User: A lone tryptophan sits in a loop at the binding site of this target, a mycothiol-dependent maleylpyruvate isomerase metal-binding domain-containing protein from Chloroflexota.

The target sequence is: MAQGLDPIKIYQGAGQALVTAFGSVNAGQLTASTPCSEWNVKNLLNYNLNVQKFLHSTLIAGSVEPSSMNDVNGDLPTEGAEAALKSITDQVISAAHGMDLT

The starting minibinder, 86 residues long, is: SEEELEKAIKIVLEMAEKKKKEIEEEIEKEKDKEGEEVIRKKNVLFLLENESEFLKELQKREDESPLHKAIKIQTLANLIFLMFLP

Structure prediction before any mutation:
Amino acid sequence: MAQGLDPIKIYQGAGQALVTAFGSVNAGQLTASTPCSEWNVKNLLNYNLNVQKFLHSTLIAGSVEPSSMNDVNGDLPTEGAEAALKSITDQVISAAHGMDLT
Amino acid sequence: SEEELEKAIKIVLEMAEKKKKEIEEEIEKEKDKEGEEVIRKKNVLFLLENESEFLKELQKREDESPLHKAIKIQTLANLIFLMFLP
């Protein structure tokens, strides 16, 4: 019985949920502490954006800098964290469709 | 449910460990420093290690905010996706 996982559908579903969660974060919450180490909410949002960018670069054989994933103290994207996450998520899905996943 | 999520996380972490070992063996067999292919395998290995450790850290916390849960699920999805790469 071929009940294999569909990694693209799983990624897409997880991405939709995360985009919604990013959209619920108010500017006043960005400096709040989180359960993760010494990161505040802004740091956590930036980290997750960095991971998706690194993943995308890996898929397209782009140049990646491992240290960039931990560069979490910068400003959130000008368009907003929600929009930025949706954009990179769509790019990952697009790149994945160009691959032969096994 | 929370119980199903915990079980899925445990399974995926075990699978990620197996995939990391497979990639390490592939890199060892390609000792000749082949540019692009070896670099991509090292980047995939880095992602597997980093996301596995991040997921373990997320599991240690008792905070179940919607944001925290969505991050857990995305991290899990990232690991699954990495395991299917050629």

How do they meet?

Advisor: The binder lays its second and third helices and its tail against a largely nonpolar surface of target helices and loops. Every structure and every change in binding described here is a prediction, with no measurement behind it.

User: The first design makes the binder edits E51Q and F84S. What happens?

Advisor: E51, in helix 2, hydrogen-bonds to target Y47 and touches V51. F84, ending helix 3, rests against target L5, P7 and T102. Predicted affinity rises, and this becomes the current lead. Q51 keeps the same contacts without the charge. S84 gives up target L5 but adds to its backbone hydrogen bonding with T102. Removing a partly buried charge or seating the tail better could explain the gain, but the edits are not separated.

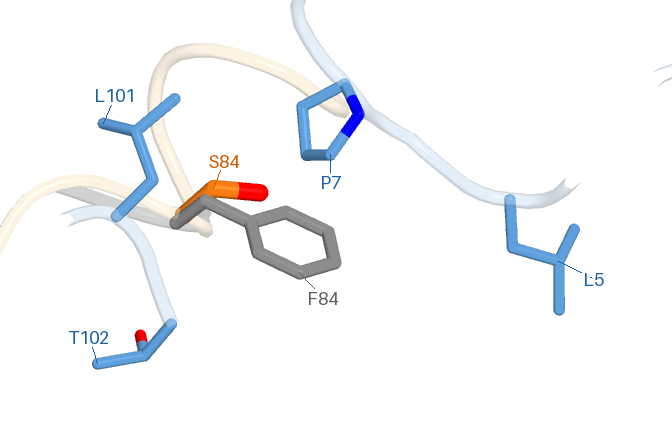
F84S is shown with the old side chain gray, the new one orange, and target L5, P7, L101 and T102 blue. Here and below, any dashes link polar atoms that lie close in one sampled model; some don't hold up in repeat predictions, and the text doesn't count them.

User: What about L47R?

Advisor: L47, in helix 2, lies against target F54 and L55. The design ranks lower than the current lead, so leucine stays. Arginine hydrogen-bonds to the backbone of target F54, but the leucine's packing goes, and binder N43 loses target F54 and T58. A polar bond seems poor compensation on this greasy patch.

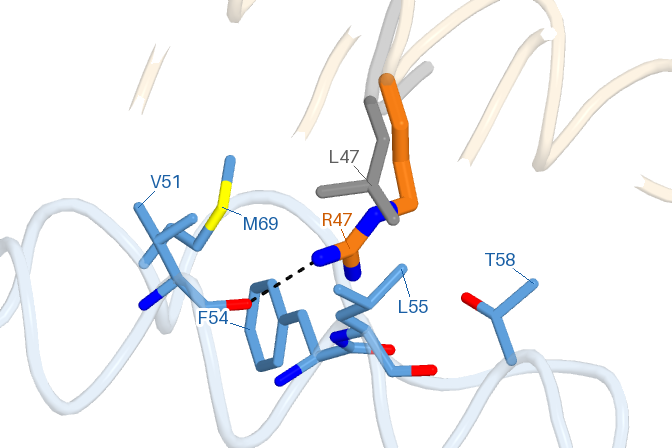
L47R is shown with target V51, F54, L55, T58 and M69.

User: And N78Q?

Advisor: N78, in helix 3, only grazes target Y11, V51, Q52 and L55. Predicted binding is essentially unchanged, and the edit is dropped. The longer amide hydrogen-bonds to target Y11, while binder N50 and R61 lose hydrogen bonds, so gains and losses may cancel.

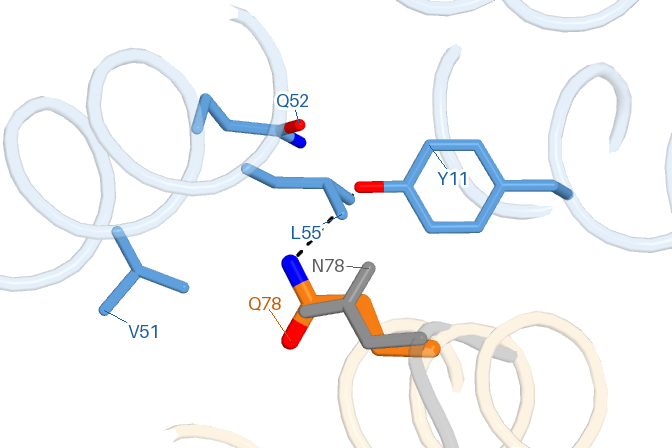
N78Q appears among target Y11, V51, Q52 and L55.

User: What does F46A do?

Advisor: The ring of F46, in helix 2, touches target F54, P66 and M69. This design outperforms the current lead in silico and replaces it. Alanine keeps only P66, but binder L47 now reaches target T58, and binder N50 settles against target Y47. Perhaps the bulky ring keeps the helix from seating closely.

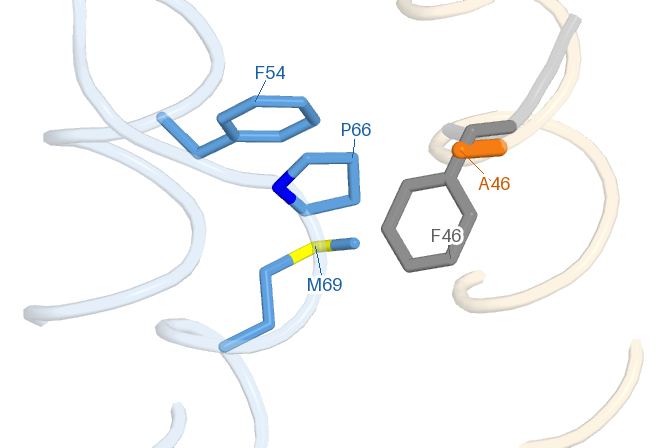
F46A is drawn beside target F54, P66 and M69.

User: How does P86N fare?

Advisor: P86, the binder's last residue, brushes target M99 and D100. Predicted binding is improved, and the edit joins the current lead. N86 hydrogen-bonds with both the backbone and the side chain of D100. The likely reason is that asparagine offers a backbone NH and a polar side chain, both of which proline lacks.

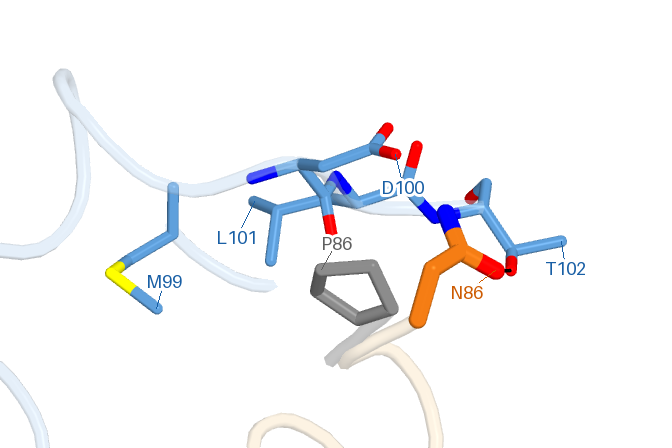
P86N is shown with target M99, D100, L101 and T102.

User: What about I73T?

Advisor: I73, in helix 3, leans on target A14. The design ranks about level with the current lead, which stands. Threonine still touches A14, suggesting that a smaller branched side chain suffices for this contact.

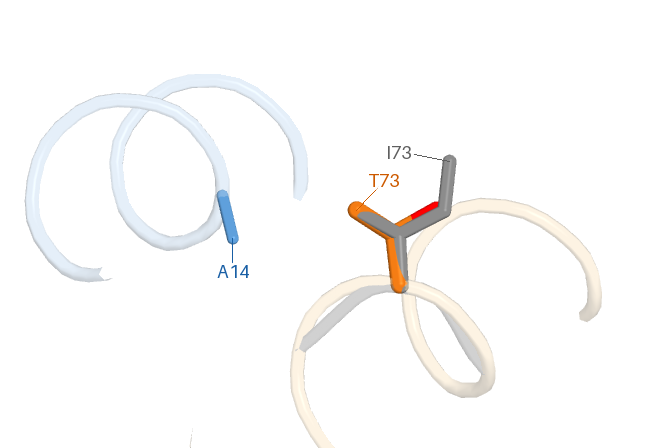
I73T appears next to target A14.

User: And R40K together with L85F?

Advisor: R40, in helix 2, hydrogen-bonds to the backbone of target T58, while L85, in the tail, nestles among target L59, M99 and L101. Predicted affinity falls, and neither edit is kept. Lysine loses the hydrogen bond. Phenylalanine retains the leucine's partners, but binder N86 loses its backbone pairing with target D100. Either the shorter reach of lysine or a tail displaced by the ring could be responsible.

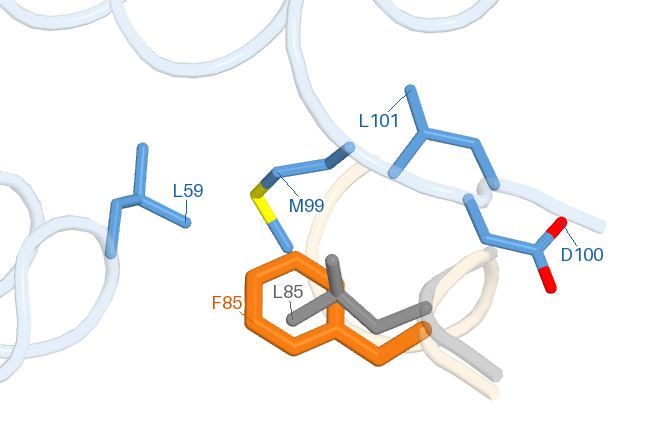
L85F is drawn with target L59, M99, D100 and L101.

User: What comes of F54W with L85A?

Advisor: Binder F54, in helix 2, sits against target C36, L44, Y47 and the lone tryptophan, W39. L85 contacts target L59, M99 and L101. The design scores far below the current lead and is discarded. Binder W54 keeps the same neighbours, whereas A85 hardly reaches the target, and binder N43 and L47 lose target T58. Lost packing at the tail is a plausible cause, though the larger ring may also shift helix 2.

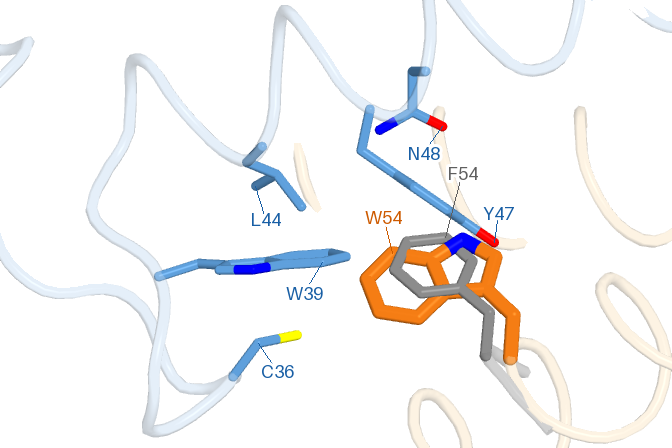
F54W is shown among target C36, W39, L44, Y47 and N48.

User: What does R61L do?

Advisor: R61, in the loop between helices 2 and 3, touches target P35. Predicted affinity holds about steady, so arginine stays. Leucine also touches P35, binder E57 gains hydrogen bonds to target S37, and binder F54 loses target W39. The proline contact apparently needs no positive charge.

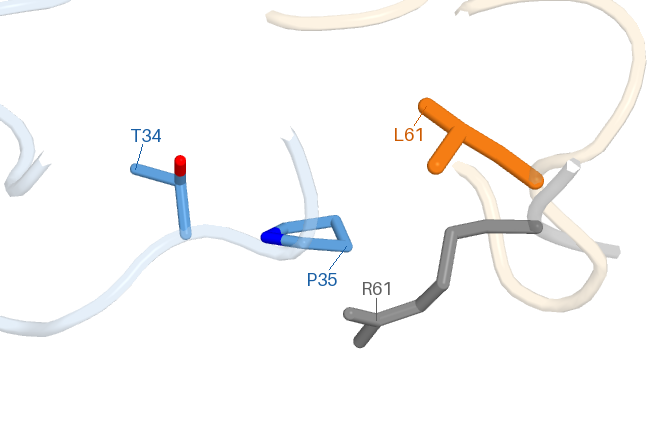
R61L appears beside target T34 and P35.

User: How about F54V with Q59M?

Advisor: Binder F54 contacts target C36, W39, L44 and Y47, while Q59, also in helix 2, has no lasting partner on the target. The design scores about even with the current lead and is not adopted. Valine retains W39 and Y47, M59 stays uninvolved, and binder N50 gains a hydrogen bond to target N70. The ring may be dispensable, although the second edit or the new contacts could mask a cost.

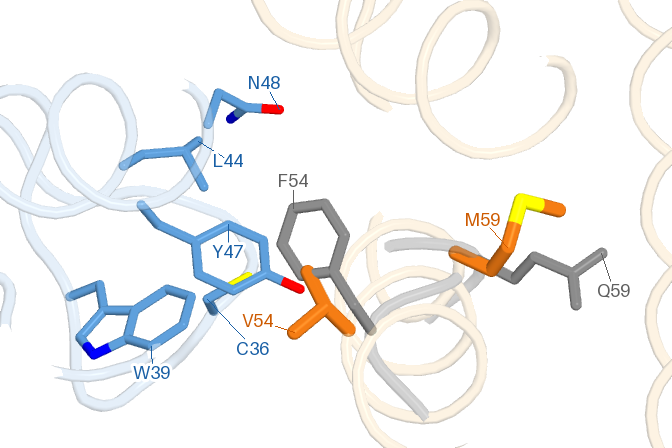
F54V and Q59M are shown with target C36, W39, L44, Y47 and N48.

User: And R61P?

Advisor: This replaces the loop arginine resting on target P35. Predicted binding is much the same, and the current lead stands. Proline preserves the contact, so the loop seems to accept a stiffer residue.

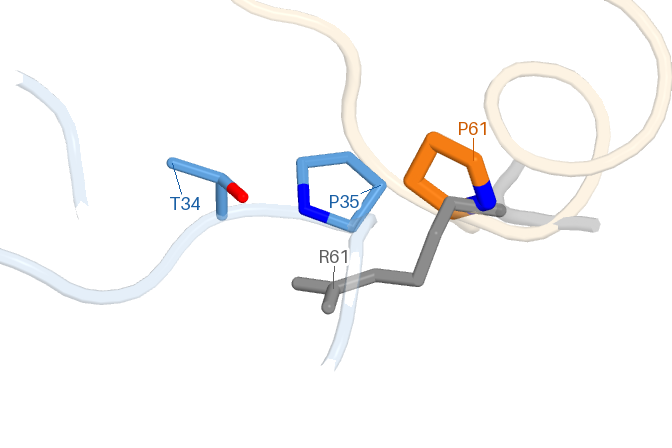
R61P is drawn next to target T34 and P35.

User: What happens with I80M?

Advisor: I80, in helix 3, lies against target I10. The ranking scarcely moves, and isoleucine is retained. Methionine only skims target L5 and I10, which suggests that close packing here contributes little.

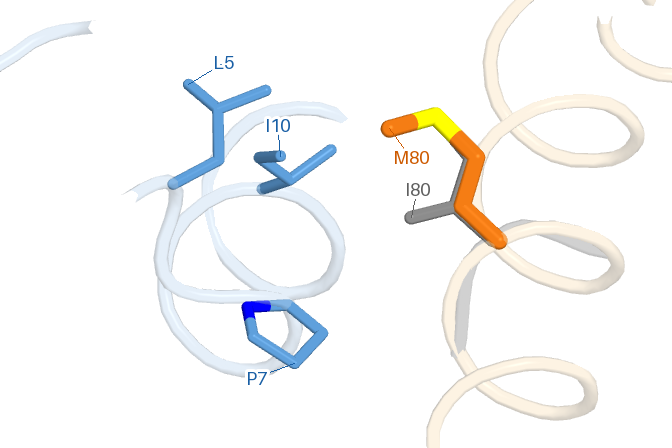
I80M appears with target L5, P7 and I10.

User: What about L82N?

Advisor: L82, in helix 3, makes only glancing contact with target L55. The design underperforms the current lead in silico and is set aside. Asparagine grazes L55 too, so the direct contact does not explain the result. Elsewhere, binder E36, L47 and L85 lose target A61, T58 and L101 respectively. The leucine may help hold the binder's helices and tail in position.

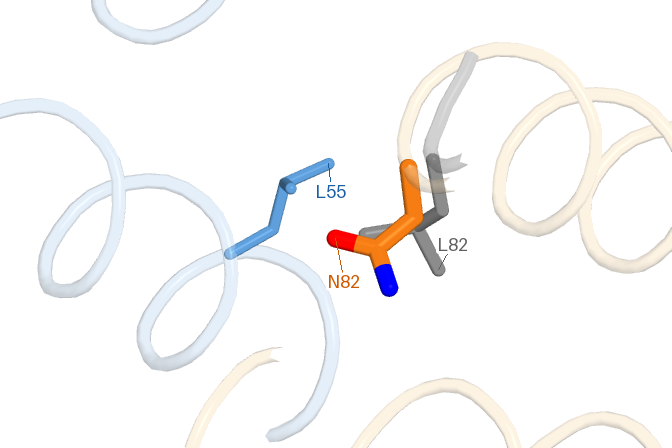
L82N is shown beside target L55.

User: How do Q74M and F81L fare together?

Advisor: Both lie in helix 3. Q74 touches target A14 and L18 and hydrogen-bonds to the backbone of G15. F81 occupies a pocket formed by target L55, L59, A96 and L101. Predicted affinity is about unchanged, and neither edit is carried forward. M74 trades the hydrogen bond for contact with target Y11 and G15, and L81 shifts to target P7 and Y11. New nonpolar contacts may offset those lost.

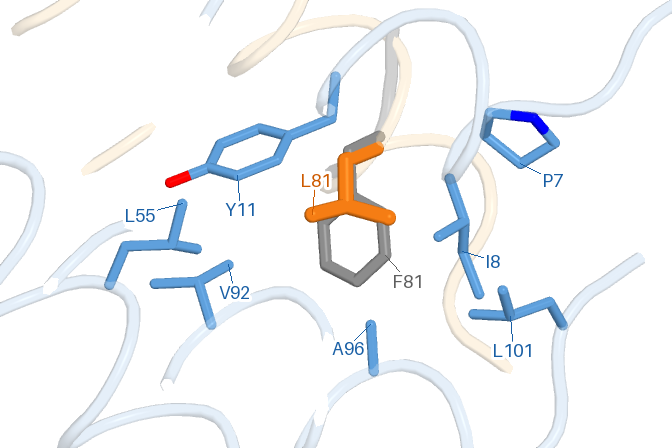
F81L is drawn among target P7, Y11, L55, A96 and L101.

User: And E57L with R61E?

Advisor: E57, in helix 2, rests on target C36, and R61 on target P35. The design ranks alongside the current lead, which remains. Both replacements keep those contacts, though binder F54 loses target W39. This edge of the site appears fairly indifferent to charge.

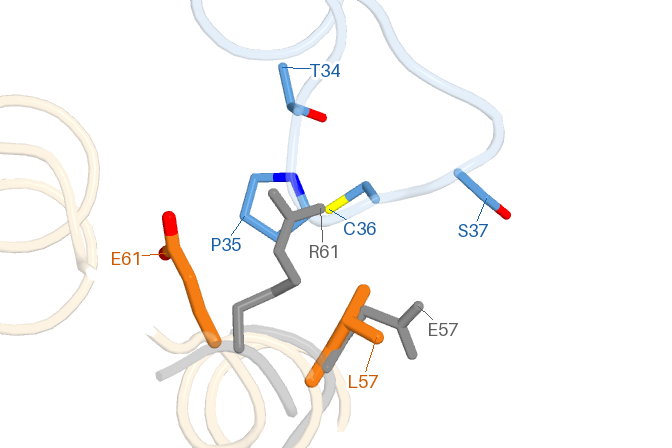
E57L and R61E appear with target T34, P35, C36 and S37.

User: What does F81E do?

Advisor: The ring of F81 is surrounded by target L55, L59, A96 and L101. Predicted binding is sharply reduced, so phenylalanine stays. Glutamate makes only faint contacts, binder I71 loses target L18, and binder N86 loses its backbone pairing with target D100. Since leucine is tolerated here alongside Q74M, the likely problem is placing a charge in an oily pocket, more than losing the ring.

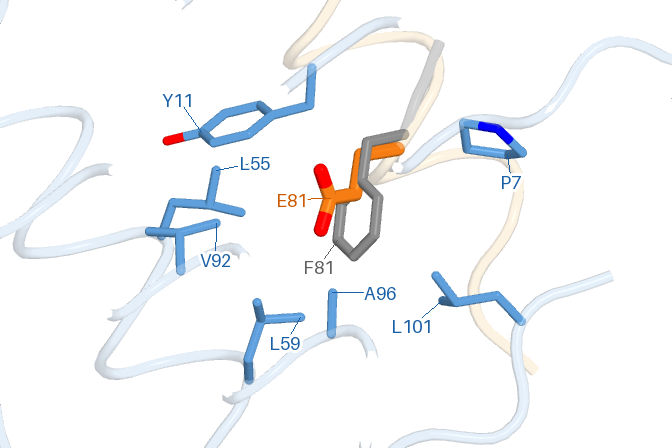
F81E is shown with target P7, Y11, L55, L59, A96 and L101.

User: What about Q74L?

Advisor: Q74 lies over target A14 and L18, hydrogen-bonded to the backbone of G15. The design performs about as well as the current lead in silico and is not taken up. Leucine loses that bond, keeps A14 and L18, and adds target Y11 and Q52. As with methionine, wider packing seems to substitute for the polar contact.

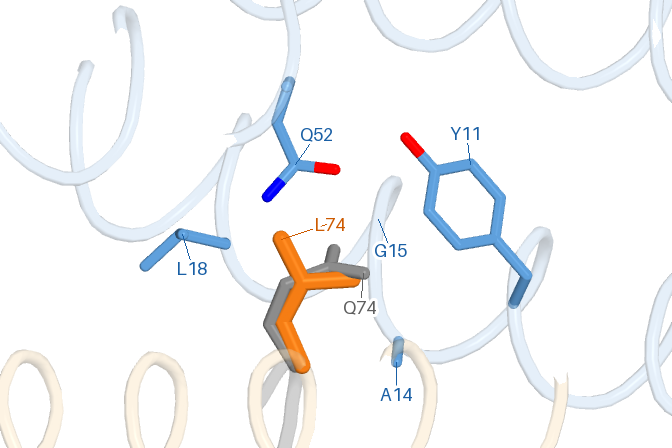
Q74L is drawn with target Y11, A14, G15, L18 and Q52.

User: And L58I with R61K?

Advisor: L58, in helix 2, just brushes target C36, and R61 touches target P35. Predicted affinity shows no clear change, so the current lead is kept. Isoleucine lightly contacts P35 and C36, and lysine stays on P35, consistent with a permissive rim.

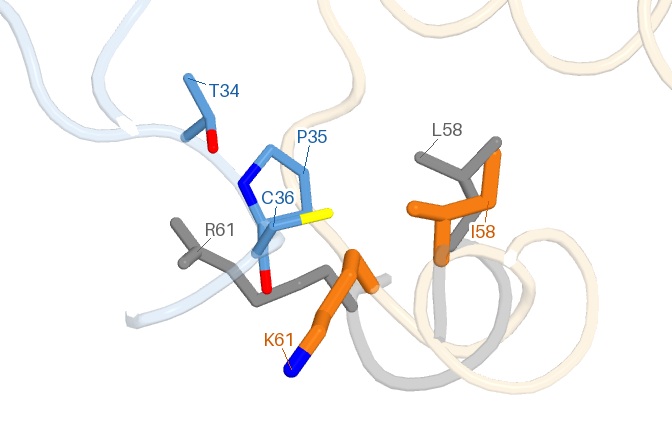
R61K and L58I appear beside target T34, P35 and C36.

User: Which design is best overall?

Advisor: The one carrying F46A, E51Q, F84S and P86N ranks far higher than the start, and its interface is predicted with confidence.

Its sequence is: SEEELEKAIKIVLEMAEKKKKEIEEEIEKEKDKEGEEVIRKKNVLALLENQSEFLKELQKREDESPLHKAIKIQTLANLIFLMSLN

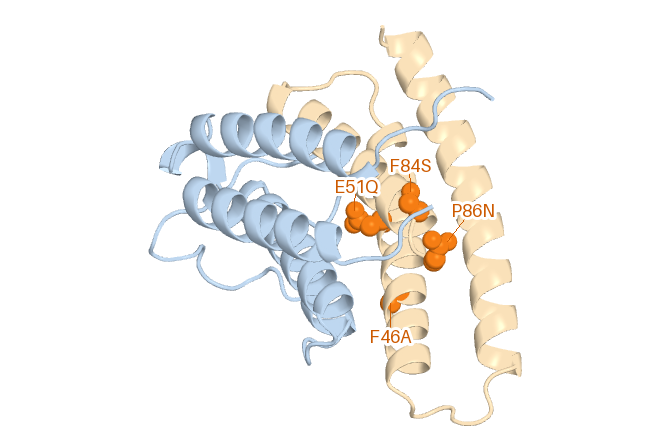
The whole final complex shows the target pale blue, the binder pale orange, and the side chains from F46A, E51Q, F84S and P86N as orange spheres.

User: What does this target want from a binder?

Advisor: The predictions favor a nonpolar core, with binder L47 against target F54 and L55, a hydrophobic residue at binder position 81 facing target L55, L59, A96 and L101, and probably leucine at binder position 85. Binder L82 seems to support this arrangement. Binder L67 and I71 cover further nonpolar surface, though no edit tests them.

Around that core, they favor a small side chain at binder position 46 and a final residue that can hydrogen-bond to target D100. Binder Q51 and S84, facing target Y47 and T102, are favored as a pair. Binder position 61 accepts varied chemistry, and 73, 74, 78 and 80 tolerate the replacements tried without clear gain.

The predictions argue against arginine at binder position 47, asparagine at 82 and especially glutamate at 81. They also disfavor R40K with L85F and, strongly, F54W with L85A, although neither loss can be assigned to a single edit.